Side-chain replacements in a nanobody against an immunity repressor

The nanobody covers a surface of the immunity repressor made of short stretches of helix and the loops beside them. It is a largely polar patch, with several arginines, some acidic residues and a scattering of nonpolar side chains. Every structure and outcome here is computed by a predictive model, and none is measured in an assay.

Target sequence: MTSRPTPSFAAWLTGEMRRVGYDPAERGGAARFARDTELNPAILSRLLRDKGTADIQTCRVLARRLGHTVPQVLAAAGLIAPDEADASPEPREYSRREHIAALVGDDPDAQEAVIALLRALKKWAS

Starting nanobody: QVQLVESGGGLVQAGGSLRLSCTASGRTFSLLTMAWFRQAPGKEREFLATVYWDDGEAYYMDSVKGRFTISRDKGKNTVYLQMDSLKPEDTAVYYCTARSYSRPGKEYWGQGTQVTVSS

A model of the two together, with the target as the first chain:
């Protein structure tokens, strides 16, 4: 499978920051992002120039603020393989919810009612 | 695949309030975040607010802090945007978006709902 070249972490981070209203190319854009996320501005500036590696706490902040999981940020930074970042959330929970949706449809009230019943009967492990 | 449908837009007087809703359907049990954007004519799309699906933590742009509130109801697969103290500059098409664990990097978009604030 041919693939598009993976963007550098700085390129990826720039795109994600722009998505949420912080353009690093605009005067003050990166500084506003650092302020609003409480990231060290010098660390952010280096990351936006591909001049360093985000530590785990920085990855947690970025993931939360930009709407990704921490493994997704690590993969964007080249610290893990993309397929390692694609590990699903707890498969048992998703499988049970998919099964309930197949039985009662996409109605969230109906789905939650079944889940509540299962919990009351001690048949729902969370 | 997640489908998003916005509602609640309309015409409102300056100083008024409006509540937008966005209902997600499809594979919604893997939602990570939902967010609101808007786009006024001739302007770039603007991020407004986001909410995490698991615990309801929310983030807002400064331009709407204190006036807009994002919230979600997991039981109804719905995110809301409560807009108070509306101003004519809030006139825009408002879009709902979502990201999910099951499709990393994919962002789902609704069709948008028009909000018009008259002076």
């Amino acid at each position: 499978m041919t693939s598009r070249p993976t963007p550098s972490f700085a390129a990826w981070l720039t795109g994600e920051m722009r998505r949420v209203g912080y353009d690093p190319a605009e005067r003050g854009g990166a500084a506003r992002f650092a302020r609003d996320t409480e990231l060290n501005p010098a660390i952010l500036s280096r990351l936006l120039r591909d001049k360093g590696t985000a530590d785990i706490q920085t990855c947690r902040v970025l993931a939360r603020r930009l709407g990704h999981t921490v493994p997704q940020v690590l993969a964007a930074a080249g610290l893990i393989a993309p397929d390692e970042a694609d590990a699903s959330p707890e498969p048992r929970e998703y499988s049970r919810r998919e099964h309930i949706a197949a039985l009662v449809g996409d109605d969230p009230d109906a789905q939650e009612a079944v889940i509540a019943l299962l919990r009351a009967l001690k048949k729902w492990a969370s | 695949q997640v489908q998003l449908v916005e509602s609640g837009g309309g015409l409102v007087q300056a100083g008024g309030s409006l509540r937008l809703s966005c209902t997600a359907s499809g594979r919604t049990f893997s939602l990570l975040t939902m967010a609101w954007f808007r786009q006024a004519p001739g302007k770039e799309r603007e991020f407004l607010a986001t909410v995490y699906w698991d615990d309801g933590e929310a983030y807002y742009m400064d331009s709407v802090k204190g006036r807009f509130t994002i919230s979600r109801d997991k039981g109804k697969n719905t995110v809301y945007l409560q807009m108070d103290s509306l101003k004519p500059e809030d006139t825009a098409v408002y879009y709902c978006t979502a990201r999910s664990y099951s499709r990393p990097g994919k962002e789902y978009w609704g069709q948008g709902t028009q909000v018009t604030v008259s002076s």

Residues are numbered sequentially along each chain, not by an antibody numbering scheme. Each trial alters the nanobody and is compared with the reference, the best design up to that point.

1. What does E107L do in CDR3? It brings a large predicted loss, and the starting design remains the reference. The binder's E107 lies against the target's R19 and forms a salt bridge with it. Leucine offers a nonpolar surface but no charge, and the model finds no reliable placement for the variant. Losing the charge pair is the likely cause.

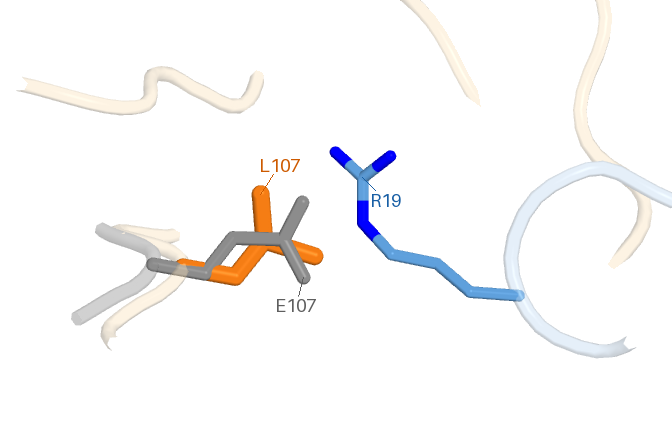
E107L beside the target's R19, with the old side chain in gray, the new one in orange and target residues in blue. The close-ups each come from a single predicted structure, whose polar contacts are dashed; the discussion ignores those that don't recur across predictions.

2. How does D55Y, in CDR2, fare? It underperforms in silico and is dropped. The binder's D55, like its neighbors D54 and E57, forms a salt bridge with the target's R64. Tyrosine is neutral and much bulkier, so it probably disturbs this acidic cluster, although the variant's pose is too uncertain to show how.

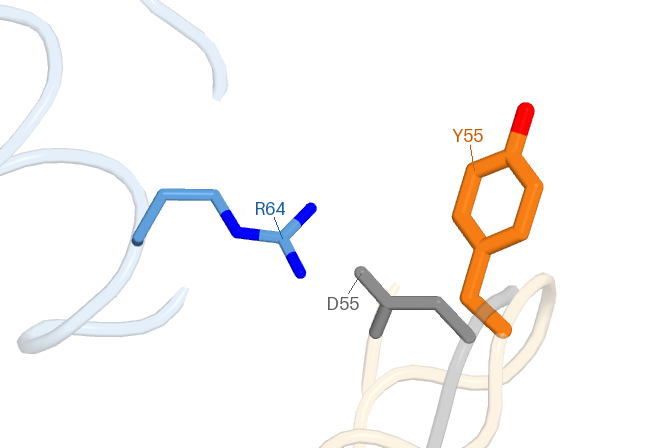
D55Y with the target's R64.

3. What follows from combining L32H in CDR1 with Y59K in CDR2? Predicted binding is weaker, and neither replacement is kept. In the reference, L32 rests against the target's H68, and Y59 against its R64 and R65. Histidine makes the first position more polar, while lysine brings positive charge close to arginines. Either could hurt, but no dependable complex emerges, and their effects cannot be separated.

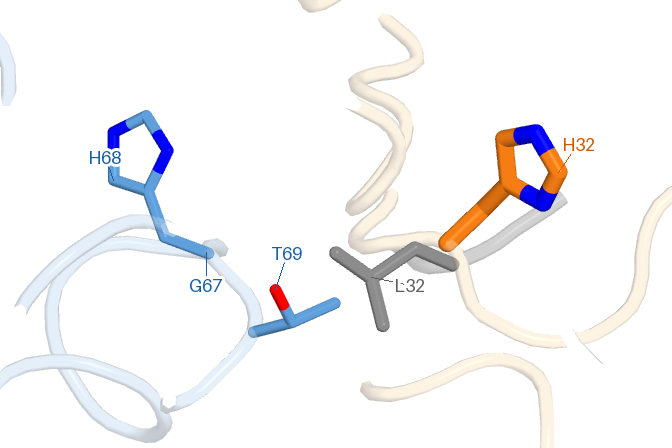
L32H with the target's G67, H68 and T69.

4. And Y52M in CDR2 together with R99S in CDR3? The pair is predicted to be very harmful, so the reference stands. The binder's Y52 leans on the target's R64 and hydrogen bonds to the backbone of A63 and R64. R99 forms a salt bridge with the target's E16, lies along R19 and H68, and hydrogen bonds to H68 and the L66 backbone. Methionine lacks the hydroxyl and serine lacks the reach and charge, but with no trustworthy pose the loss cannot be assigned to either.

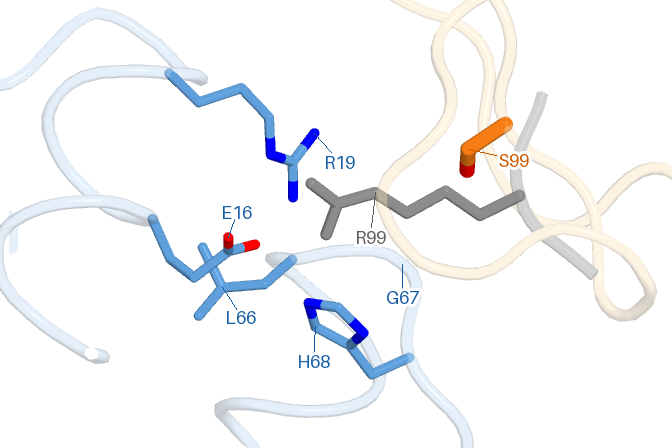
R99S with the target's E16, R19, L66, G67 and H68.

5. What happens with E107Q? The variant is predicted to bind far worse and is discarded. Glutamine has nearly the shape of glutamate and can still hydrogen bond, but it cannot form a salt bridge with the target's R19. The model again fails to place the binder reliably. So close a substitution points to the negative charge as the important feature.

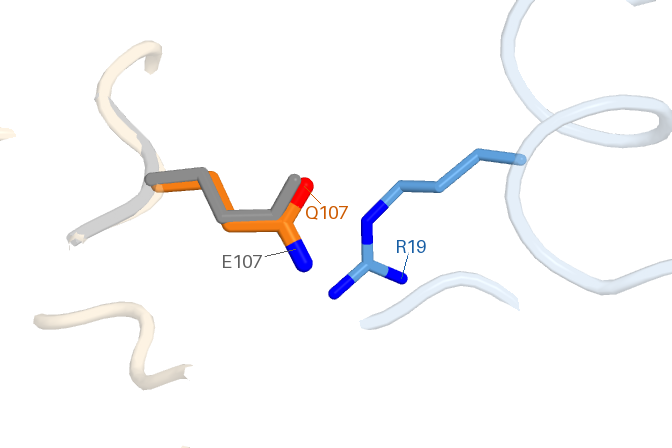
E107Q beside the target's R19.

6. How does E107D compare with the reference? It gives a predicted loss, smaller than with leucine or glutamine, and E107 stays. Aspartate keeps the charge but is one carbon shorter, so it may struggle to reach the target's R19. The pose is too doubtful to confirm this, but the series suggests that both charge and length count.

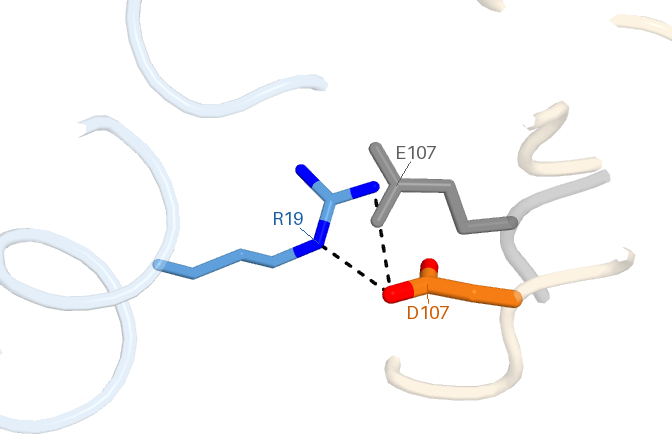
E107D beside the target's R19.

7. What is the effect of Y59W in CDR2? It outperforms in silico and becomes the reference. Tyrosine touches the target's R64 and R65, whereas tryptophan rests on R65 alone, and the binder's Y52 loses its hydrogen bond to the A63 backbone. These changes do not explain the gain. Possibly the broader ring makes a better surface for the long, flat-tipped arginine side chain.

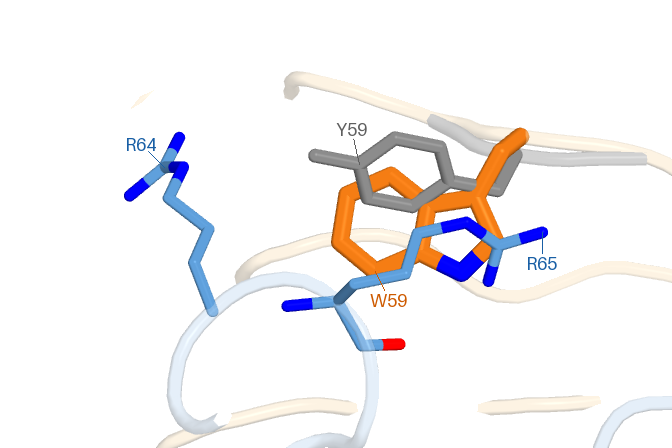
Y59W with the target's R64 and R65.

8. What does P104L change in CDR3? It is predicted to be harmless but no improvement, so proline stays. P104 sits against the target's Q72. With leucine the binder shifts, the new side chain meets the target's P82 and D86, and the backbones of binder residues 103 and 104 hydrogen bond to D86. This part of the loop seems able to trade one set of contacts for another at little cost.

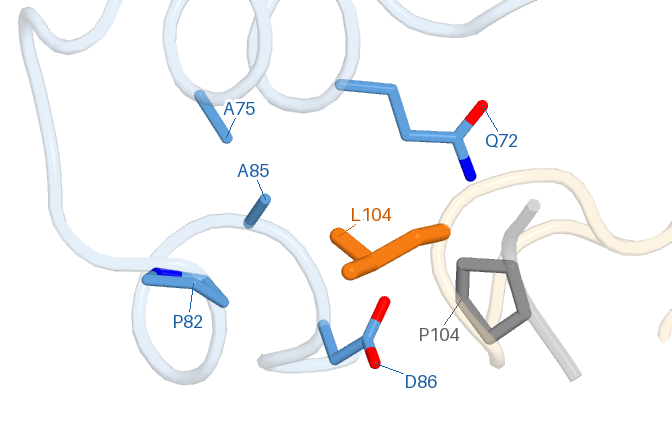
P104L with the target's Q72, A75, P82, A85 and D86.

9. How do Y101R and S102R fare together in CDR3? Predicted binding is stronger, and both enter the reference. The binder shifts, and R101 keeps the tyrosine's contact with the target's T69 while adding a backbone hydrogen bond to Q72. S102 only grazes the target's D86 and Y94, and R102 likewise just brushes D86, A87 and S88. Positive charge may suit the neighborhood of the acidic D86, but neither arginine can be credited alone.

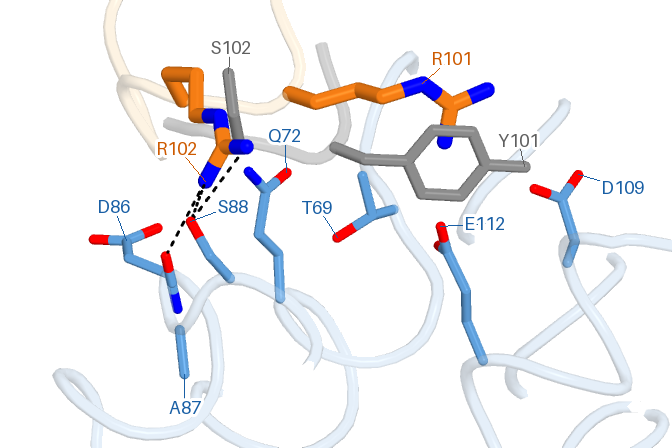
Y101R and S102R with target residues including T69, Q72, D86, A87 and S88.

10. What comes of Y52R in CDR2? It is predicted to be helpful and is carried forward. By now Y52 simply rests on the target's R64. Arginine keeps that contact and donates hydrogen bonds to the target's backbone at A63 and H68, while the binder's framework residue D62 regains a salt bridge with the target's R35. These bonds apparently outweigh the repulsion from R64, which the nearby CDR2 acids may soften.

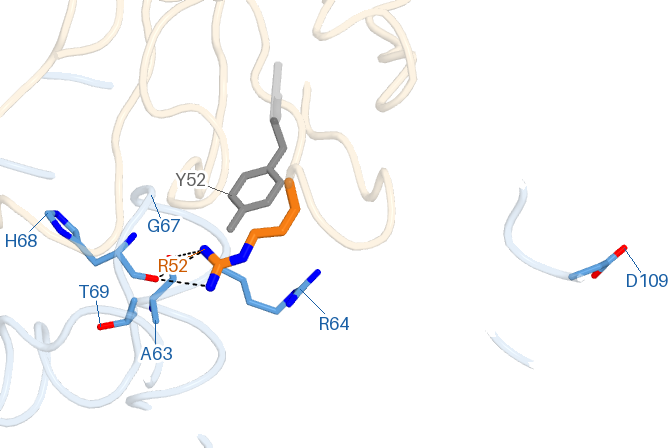
Y52R with target residues including A63, R64, G67 and H68.

11. What about T33E in CDR1 combined with R101S in CDR3? The result is a large predicted loss, and the reference is unchanged. The binder's T33 fits against the target's G67, where a longer, charged side chain may lack room. Serine gives up the long side chain that R101 lays on the target's T69. The variant has no credible pose, and either replacement could be responsible.

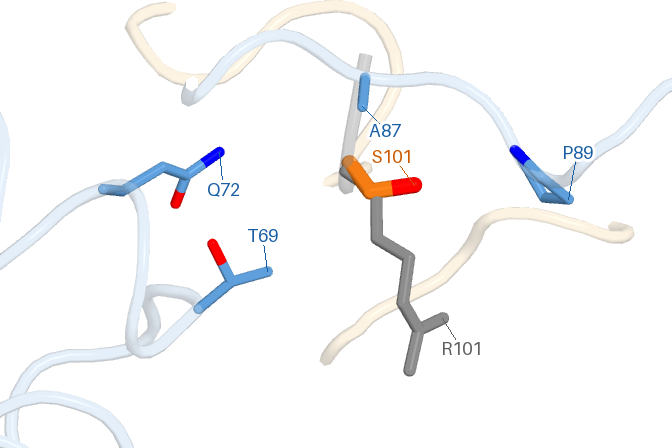
R101S with the target's T69, Q72, A87 and P89.

12. What if R52Y and W59Y restore the original CDR2 tyrosines? This design is predicted to bind worse, so R52 and W59 remain. Y52 touches the target's R64 and hydrogen bonds to the backbone of A63 and R64, but not H68. Y59 still lies on R65. Elsewhere, the binder's T33 loses contact with the target's G67, and its M61 with Y22. The binder seems less snugly seated, in keeping with trials 7 and 10.

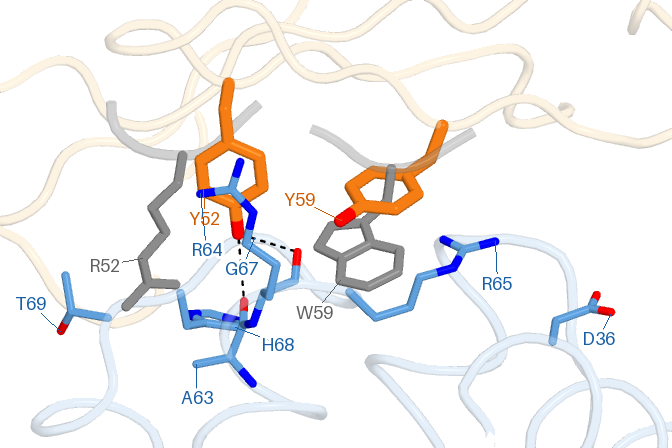
R52Y and W59Y with target residues including A63, R64, R65, G67 and H68.

13. Does S100Y in CDR3 make a difference? It is predicted to be neutral and is not adopted. Serine and tyrosine alike only skim the target's Q72. The added ring finds no real partner, which probably explains why so large a change in size matters so little.

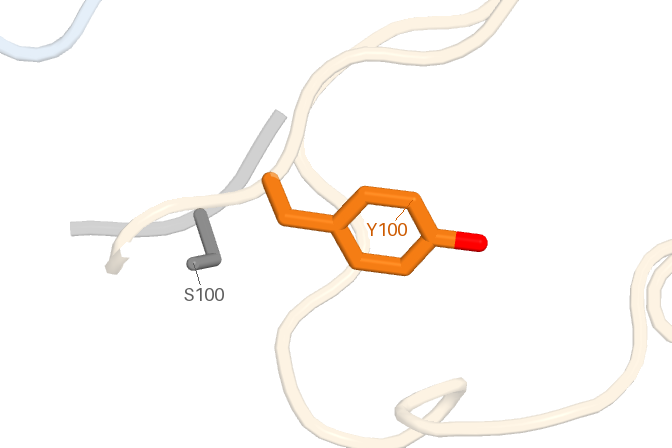
Close-up of S100Y, with no target residue near enough to be drawn.

14. How does L32R fare in CDR1? It underperforms badly in silico, and leucine is retained. In the reference, L32 nestles against the target's H68 and T69. Arginine yields no reliable complex, so the cause must be inferred: a long, charged side chain probably suits this spot less well than a compact, nonpolar one. That would also fit the loss in trial 3, though histidine is not tested alone.

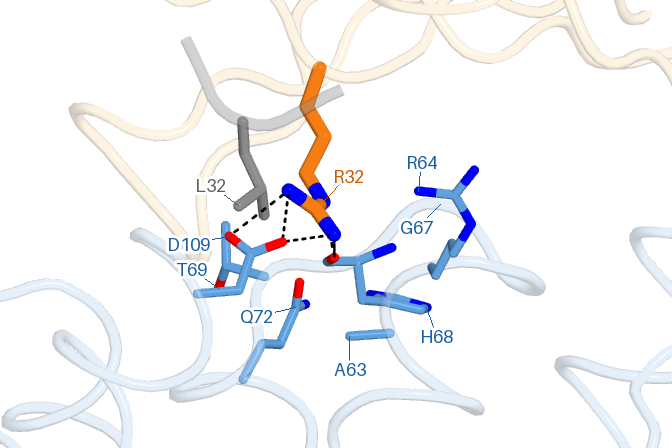
L32R with target residues including G67, H68, T69 and Q72.

15. What does R99Q do in CDR3? Predicted binding is far weaker, so R99 stays. Glutamine touches only the target's G67, giving up the salt bridge to E16, the hydrogen bonds to L66 and H68, and the packing against R19 and H68. The binder's F37 also loses contact with R19, and new contacts from W59 to the target's D36 and T37 do not compensate. Arginine's reach and charge appear central here, despite the like charge of R19 nearby.

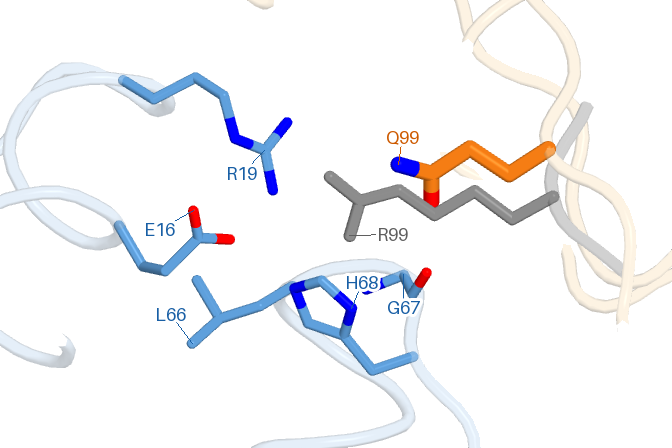
R99Q with the target's E16, R19, L66, G67 and H68.

16. What is the result of W59K in CDR2? It is predicted to be very harmful and is rejected. Lysine still touches the target's R65, but puts a positive charge where an aromatic face was. The binder's R52 loses its hydrogen bond to the A63 backbone, and D62 loses its salt bridge with R35, along with its unfavorable closeness to D36. Repulsion and poorer packing plausibly loosen this side of the interface, and may contribute in trial 3 too.

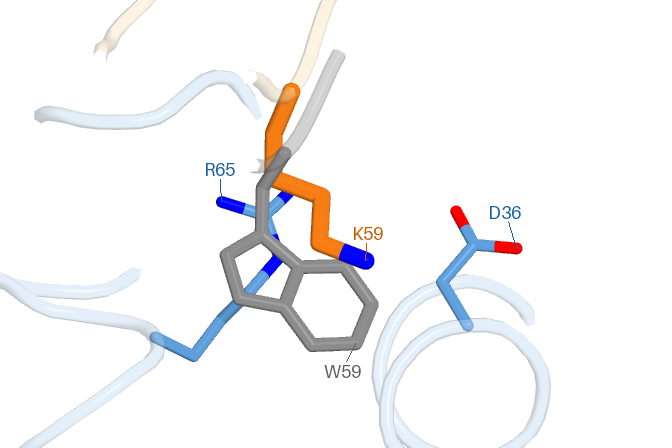
W59K with the target's D36 and R65.

The best design overall is the one from trial 10, carrying Y52R, Y59W, Y101R and S102R. It is predicted to bind far better than the start, and its modelled interface is well defined.

Final nanobody: QVQLVESGGGLVQAGGSLRLSCTASGRTFSLLTMAWFRQAPGKEREFLATVRWDDGEAWYMDSVKGRFTISRDKGKNTVYLQMDSLKPEDTAVYYCTARSRRRPGKEYWGQGTQVTVSS

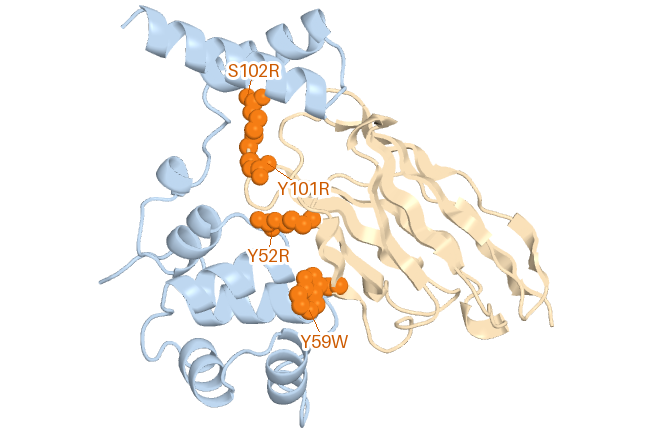
The final complex, with the target in pale blue, the binder in pale orange and the side chains that differ from the start as orange spheres.

Against this target, the predictions favor glutamate at binder position 107 for the target's R19, and arginine at 99 to reach E16, L66 and H68. In CDR2 they favor an acid at 55 facing R64, arginine at 52 to hydrogen bond with the target's backbone, and a broad aromatic ring at 59 against R65. Leucine is preferred at 32, against H68 and T69. Arginines at 101 and 102 are supported as a pair, while 100 and 104 tolerate the replacements tried. The framework adds contacts that are never varied, including F37 on the target's R19, F47 on V20 and D62 with R35. The predictions argue against neutralizing or shortening E107, removing the arginine at 99, putting tyrosine at 55, and placing positive charge at 32 or 59.